# Side-chain swaps in an antibody against a YCII-related protein

The binder, an antibody Fv, covers a surface of strand, helix and loop on a YCII-related domain-containing protein from Gammaproteobacteria. This patch mixes aromatic rings, charged side chains and exposed backbone.

Target: MYAVILLKDPERFARERWEQVPDLVDYEGGSYSLRAGPRQPLPTDREWDPVAVYALDELTEEEFQDLYASHRPHVAELGLKY

Starting antibody: VH: QVQLVESGGGVVQPGTSLRLSCAASGFTFSDYNMHWVRQAPGKGLEWVAIIWDDGDDKYYADSVKGRFTISRDNSRNTLYLQMNSLRAEDTAVYYCAKDLWGGGSPDPGIMDHWGQGTLVTVSS VL: DIQMTQSPSTLSASVGDRVTITCRASQSIYIQLAWYQQKPGKAPKLLIYKASTLQSGVPLRFSGSGSGTEFTLTISSLQPDDFATYYCQQYQEIPTFGQGTKVEIK

This is the structural model for those sequences.
Amino acid sequence: MYAVILLKDPERFARERWEQVPDLVDYEGGSYSLRAGPRQPLPTDREWDPVAVYALDELTEEEFQDLYASHRPHVAELGLKY
Amino acid sequence: QVQLVESGGGVVQPGTSLRLSCAASGFTFSDYNMHWVRQAPGKGLEWVAIIWDDGDDKYYADSVKGRFTISRDNSRNTLYLQMNSLRAEDTAVYYCAKDLWGGGSPDPGIMDHWGQGTLVTVSS
Amino acid sequence: DIQMTQSPSTLSASVGDRVTITCRASQSIYIQLAWYQQKPGKAPKLLIYKASTLQSGVPLRFSGSGSGTEFTLTISSLQPDDFATYYCQQYQEIPTFGQGTKVEIK
Repeated sequence: MYAVILLKDPERFARERWEQVPDLVDYEGGSYSLRAGPRQPLPTDREWDPVAVYALDELTEEEFQDLYASHRPHVAELGLKY
Repeated sequence: QVQLVESGGGVVQPGTSLRLSCAASGFTFSDYNMHWVRQAPGKGLEWVAIIWDDGDDKYYADSVKGRFTISRDNSRNTLYLQMNSLRAEDTAVYYCAKDLWGGGSPDPGIMDHWGQGTLVTVSS
Repeated sequence: DIQMTQSPSTLSASVGDRVTITCRASQSIYIQLAWYQQKPGKAPKLLIYKASTLQSGVPLRFSGSGSGTEFTLTISSLQPDDFATYYCQQYQEIPTFGQGTKVEIK
């Protein structure tokens, strides 16, 4: 199982759990590409599945980094260490 | 822009210790994971260590584990490498490198900016 | 640790040539591969990450491809500035570098 975060826009994201992490997936009418992971977080006080992050395939890497940064303070998986 | 300046290299004898420093500027140092990478004269690159943005987690290459300690002072924008029990095989130029991603990325280990390096020579 | 093996170790080429460098991983690293360029006496410079994504400011003649265990760096038309040593590096886990490929003038 993989912990999946799909970043939609600066305000919205989805949290899913998948058995596979394809490079490209259709999600709620959008084409999302794998942008980070899958990767096991370093040990914490909680057990984590490997984490993968998706965003719309059309985003440039710079746009993805800005989007990621906007969610990092509020999305637990994006604050972990890998 | 992004600048990384290593210092503290020199010629030392085997079994001694040396501390390297890396002064960072041009980015928010406390947001980024940092690396040390070394290169023996005429040889390839060898990754040495990573420290996470908050300084709490560290990881080392097997070749230096137990002898080297990476640390950081985020208030001084400075990365350190404490090298103990130095060996001839540790002779190299040591580079400080910035991780591309801020902390929390599942893809640490992409090094987008590097310093010019500082030479450590371990010779009797 | 994941071993990275580059080929060739040395490559002689002329300006204008198409140059291809191969990097092989001892186990799957998916697309978690970076390419660096290093000139004598200088620090390495990031060219490519995620196997095929060009770093900002890198000329379009550089391209990367591959996934799993086999990866390629291509320079479509070699320029004088491109004579250097090239390293692949995986970041799927503990970073490890290939041994390097030196591109020399023919």

All structures here are computer models, and every effect on binding is predicted from them rather than measured. H: and L: mark the antibody's heavy and light chains, target residues have no prefix, and numbering is sequential along each chain. Each round starts from the best design so far, called the reference, and is compared with it.

1. L:K50 in CDR-L2 lies against target R35 and hydrogen-bonds to its backbone. What does L:K50W do? Result: The swap is predicted to weaken binding, and no reliable pose emerges. A bulky ring probably cannot reproduce the polar contact of a slender lysine.

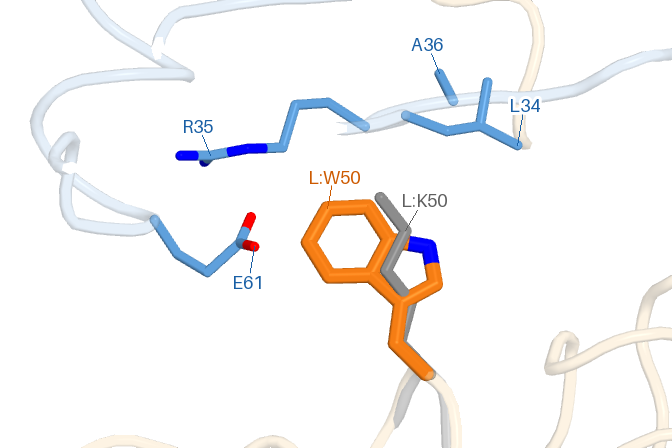
L:K50W overlaid on the reference pose near L34, R35 and E61, with the old side chain gray, the new one orange and target residues blue. Each close-up shows one of several predicted models, with close polar atoms joined by dashes; some don't hold up in repeat predictions, and the text doesn't count them.

2. H:D53 forms a salt bridge with R72, H:W101 rests on F64 and Q65, L:E93 grazes R39, and H:D31 has no stable contact. How does H:D31N/H:D53P/H:W101Y/L:E93T fare? Result: It underperforms in silico and cannot be placed with confidence. Proline cannot form that salt bridge and may distort CDR-H2, but any of the swaps could contribute.

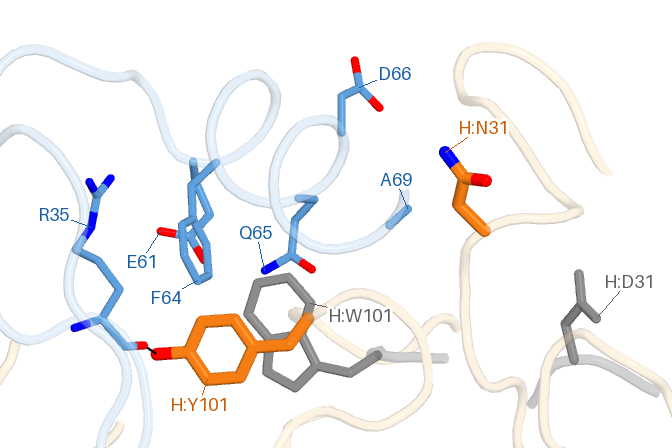
H:W101Y and H:D31N with target E61, F64, Q65 and A69.

3. H:D57 touches L42 and pairs with K81, while the H:S105 backbone bonds to Y68. H:P106 sits against A36, Y68 and Y82, and H:D107 meets A36 and the G37 backbone. What follows from H:D57Y/H:S105D/H:P106E/H:D107V? Result: Predicted binding weakens sharply, with no dependable pose. Putting charge into a largely hydrophobic site is one plausible cause among several.

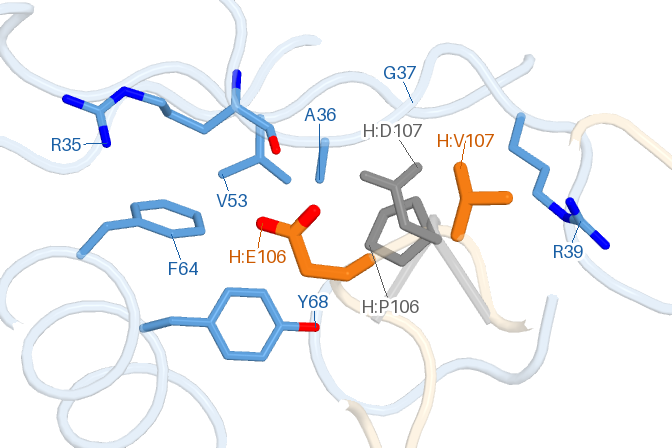
H:P106E and H:D107V overlaid on the reference pose near A36, G37, R39 and Y68.

4. H:D57 in CDR-H2 contacts L42 and makes a salt bridge with K81. What happens with H:D57Q? Result: Predicted binding is about the same, and the reference stays. Glutamine keeps the L42 contact while H:D56 takes over the bridge to K81, which likely compensates for the missing charge.

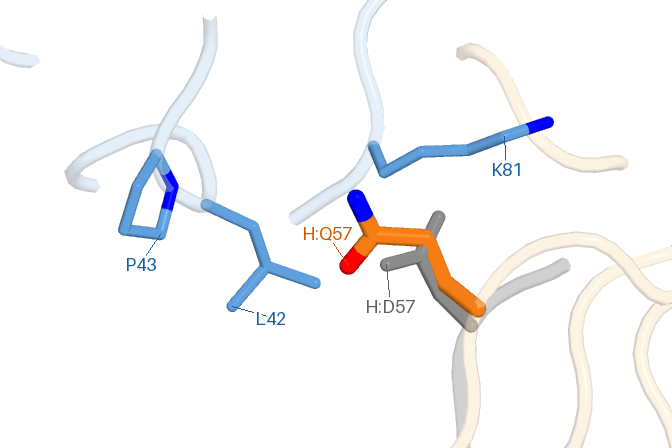
H:D57Q with target L42, P43 and K81.

5. H:P106 nestles against A36, Y68 and Y82, and L:Q32 only brushes G37. How does H:P106F/L:Q32L compare? Result: It roughly matches the reference in silico and is not kept. Phenylalanine additionally reaches G37, R39, V51 and V53, and leucine settles against G37. However, H:G104 and H:S105 lose their backbone bonds to Y68, so gains and losses may cancel.

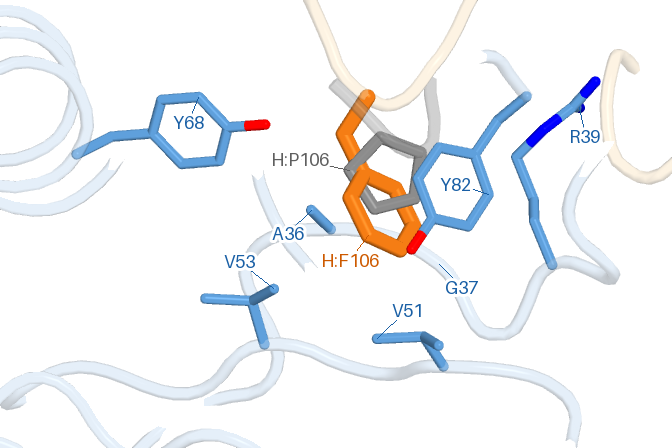
H:P106F among target A36, V51, V53, Y68 and Y82.

6. The H:G104 backbone bonds to Y68, while H:L100, L:Q32 and L:E93 lightly touch Q65, G37 and R39, respectively. What does H:L100P/H:G104D/L:Q32K/L:E93S do? Result: The variant underperforms in silico, and its pose is uncertain. Adding proline and removing glycine could both restrict CDR-H3, though the cause is not isolated.

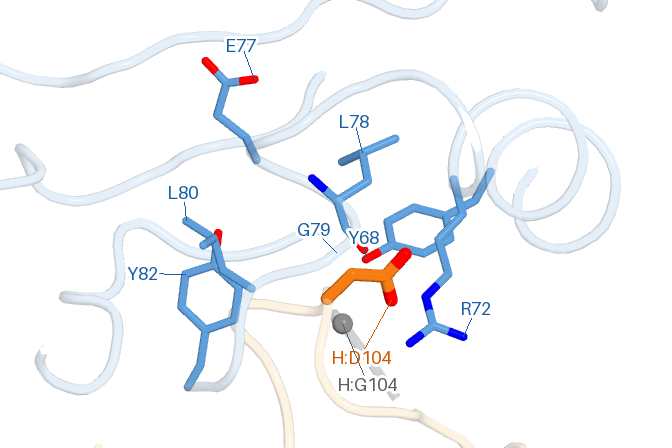
H:G104D overlaid on the reference pose near Y68, R72 and L80.

7. L:E93 in CDR-L3 makes only glancing contact with R39. What comes of L:E93Q? Result: This swap is predicted to strengthen binding greatly, and the variant becomes the reference. The backbone of L:Q93 now hydrogen-bonds to R39. Simple charge pairing would favor glutamate beside arginine, so the neutral side chain may act indirectly, by letting the loop sit better.

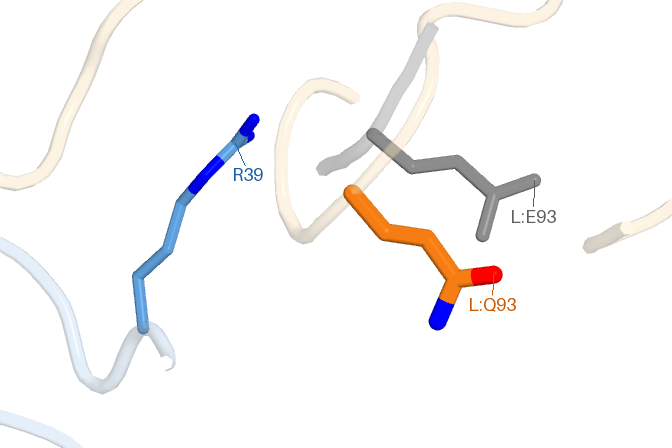
L:E93Q beside target R39.

8. In this reference, the H:G104 backbone bonds to Y68 and to the L80 backbone. What is the effect of H:G104D alone? Result: It underperforms by a wide margin in silico. Aspartate keeps the Y68 bond and gains a salt bridge with R72, but the L80 bond disappears, as does the bond from L:Q93 to R39. Glycine's small size and backbone freedom appear to be worth more here than a new charge pair.

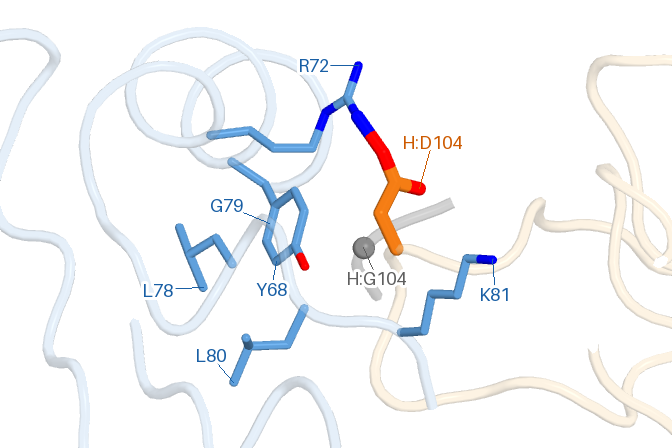
H:G104D with target Y68, R72, L78 and L80.

9. H:G104 bonds to Y68 and L80, while L:Q32 now lies on G37 and bonds to the P38 backbone. How does H:G104D/L:Q32F perform? Result: Binding is predicted to weaken severely, and no trustworthy pose is found. Losing the glycine could be explanation enough, given round 8, so the phenylalanine's role is unclear.

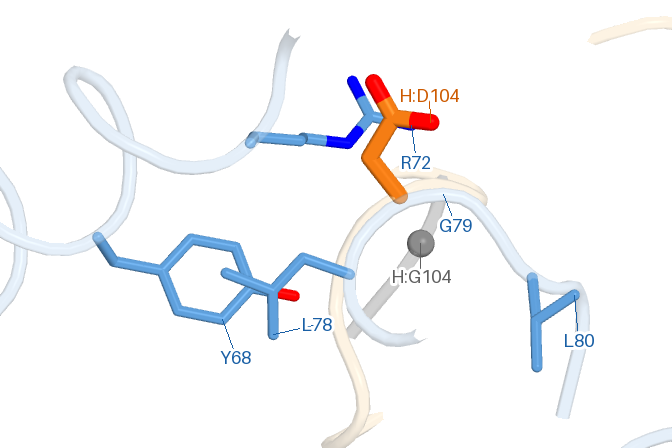
H:G104D overlaid on the reference pose near Y68, R72, G79 and L80.

10. H:D54 makes a salt bridge with K81, and H:G104 holds Y68 and L80 through its backbone. What about H:D54Y/H:G104M? Result: The pair heavily underperforms in silico. Tyrosine finds no lasting contact, and methionine leans on R72 without the glycine's hydrogen bonds. The L:Q93 bond to R39 also goes. Both swaps give up specific polar contacts, so both may be costly.

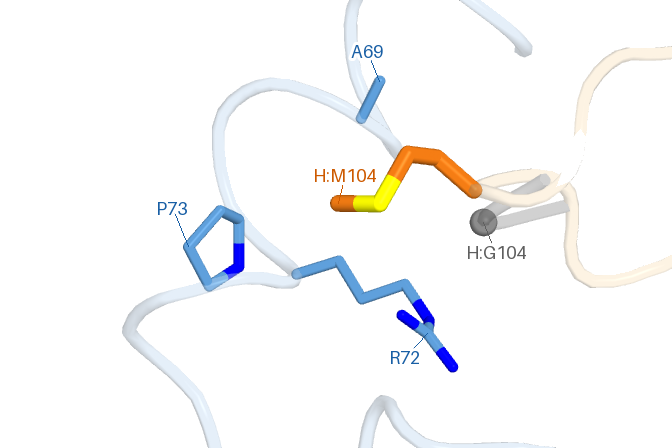
H:G104M near target A69, R72 and P73, with the reference binder overlaid on the variant's pose.

11. L:Q92 in CDR-L3 hydrogen-bonds to the P38 backbone. What does L:Q92W bring? Result: Weaker binding is predicted. Tryptophan spreads over P38, R39, Q40 and P50 and forms a backbone bond with Q40. Yet the pose shifts, separating H:W52 and H:D57 from L42 and breaking the H:G104 bond to Y68. Making room for the ring seems to cost more elsewhere than it gains locally.

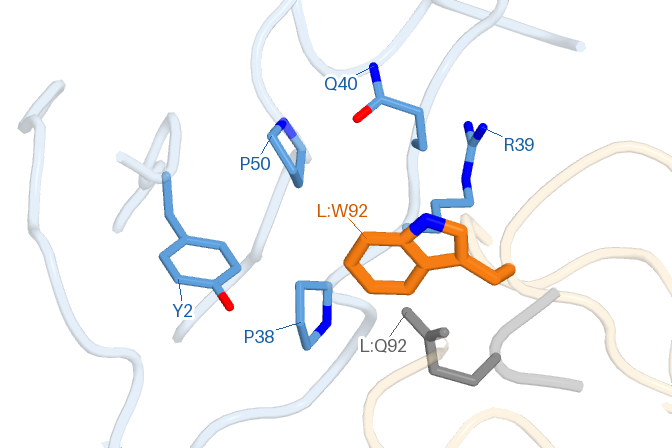
L:Q92W with target P38, R39, Q40 and P50.

12. H:W101 rests on F64 and Q65, L:Q32 meets G37 and the P38 backbone, and neither H:L100 nor L:I29 has a steady contact. How does H:L100K/H:W101F/L:I29V/L:Q32E fare? Result: It outperforms the reference in silico and replaces it. L:E32 lies on G37 and bonds to its backbone, H:F101 keeps only Q65, and H:K100 and L:V29 still lack steady contacts. The backbone bond to R39 passes from L:Q93 to L:Q92. A better fit along this target loop may explain the gain, but no single swap can be credited.

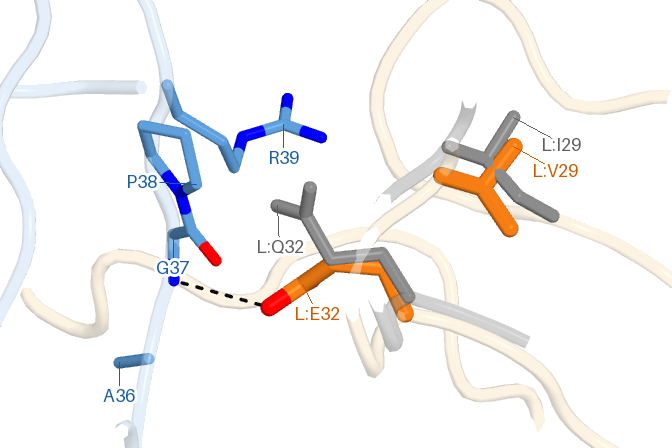
L:Q32E and L:I29V with target A36, G37, P38 and R39.

13. H:P106 touches A36, Y68 and Y82 and now bonds through its backbone to R39, while L:E32 bonds to the G37 backbone. What follows from H:P106Y/L:E32L? Result: The swaps are predicted to weaken binding markedly. Tyrosine reaches V51 and the R39 backbone but leaves Y82, and leucine touches G37 and R39 without a hydrogen bond. The antibody moves, drawing H:W52, H:D57 and H:Y59 off L42. That displacement and the lost G37 bond may explain the contrast with the similar, neutral pair in round 5.

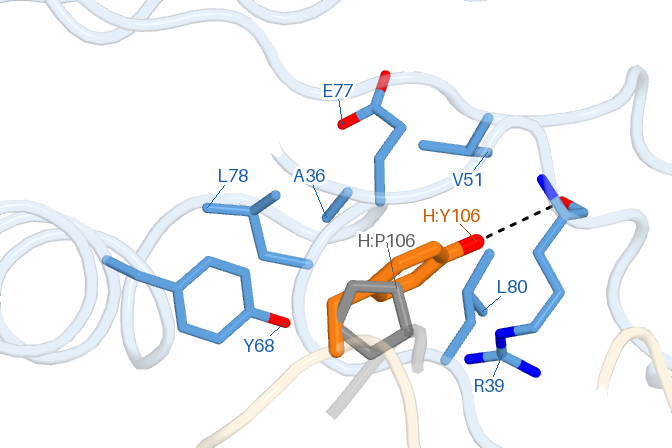
H:P106Y with target A36, R39, V51 and Y68.

14. L:Y30 in CDR-L1 hydrogen-bonds to Y2 and lies against V21, L34 and P38, while framework residue L:Y49 rests on E61. What does L:Y30F/L:Y49L do? Result: Predicted binding strengthens, and both swaps join the reference. L:F30 fits against Y2, V21 and P38, whereas L:L49 hardly reaches E61. The mostly nonpolar patch may prefer a ring without a hydroxyl, although the smaller leucine could also be responsible.

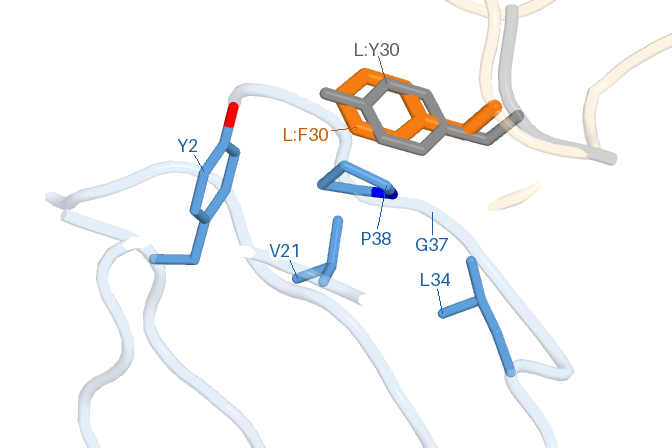
L:Y30F with target Y2, V21, L34 and P38.

15. The H:G104 backbone bonds to Y68, and L:E32 bonds to the G37 backbone. How does H:G104D/L:E32F compare? Result: In silico, it underperforms substantially. Aspartate trades the Y68 bond for a salt bridge with R72, and phenylalanine covers L34 through G37 without the hydrogen bond. H:W52 and H:D57 lose L42, and H:P106 loses Y82. As in round 8, replacing the glycine is a likely cause.

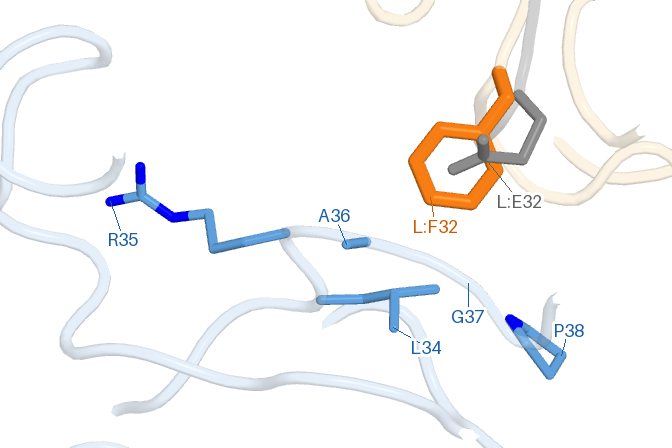
L:E32F with target L34, R35, A36, G37 and P38.

The best design overall is the reference from round 14, which far outperforms the starting antibody in silico. It carries H:L100K/H:W101F/L:I29V/L:Y30F/L:Q32E/L:Y49L/L:E93Q.

Final antibody: VH: QVQLVESGGGVVQPGTSLRLSCAASGFTFSDYNMHWVRQAPGKGLEWVAIIWDDGDDKYYADSVKGRFTISRDNSRNTLYLQMNSLRAEDTAVYYCAKDKFGGGSPDPGIMDHWGQGTLVTVSS VL: DIQMTQSPSTLSASVGDRVTITCRASQSVFIELAWYQQKPGKAPKLLILKASTLQSGVPLRFSGSGSGTEFTLTISSLQPDDFATYYCQQYQQIPTFGQGTKVEIK

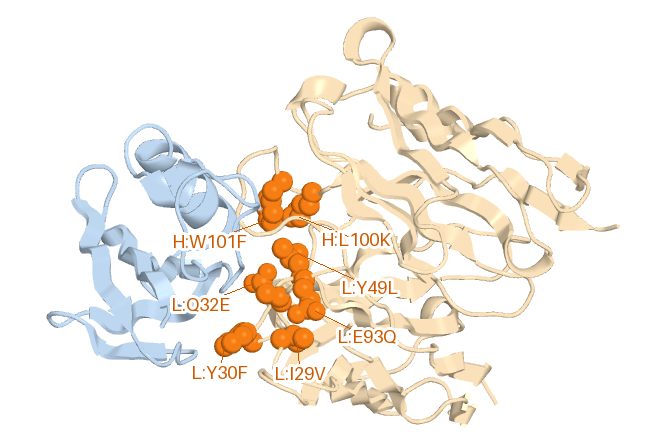
The whole final complex, with the target pale blue, the binder pale orange and side chains that differ from the start as orange spheres.

What does this target want from a binder? In the heavy chain, the predictions favor a close-fitting CDR-H3, with glycine at H:104 bonding to Y68, H:P106 and H:P108 against Y82 and its neighbors, and H:D107 at the G37 backbone. In CDR-H2, the aromatic H:W52 and H:Y59 cover L42 while acidic residues pair with K81, though H:D57 can give up its charge when a neighbor steps in.

In the light chain, the clearest predicted preference is for glutamine over glutamate at L:93. The favored design also follows the target's backbone from R35 to P38 with the polar side chains of L:K50, L:E32 and L:Q92, holds R39 through the CDR-L3 backbone, and sets the nonpolar L:F30 against Y2, V21 and P38.

The predictions disfavor replacing H:G104, even to gain a salt bridge, and placing tryptophan at L:50 or L:92. They also argue against added bulk that wins local contacts while pulling the heavy chain away from L42.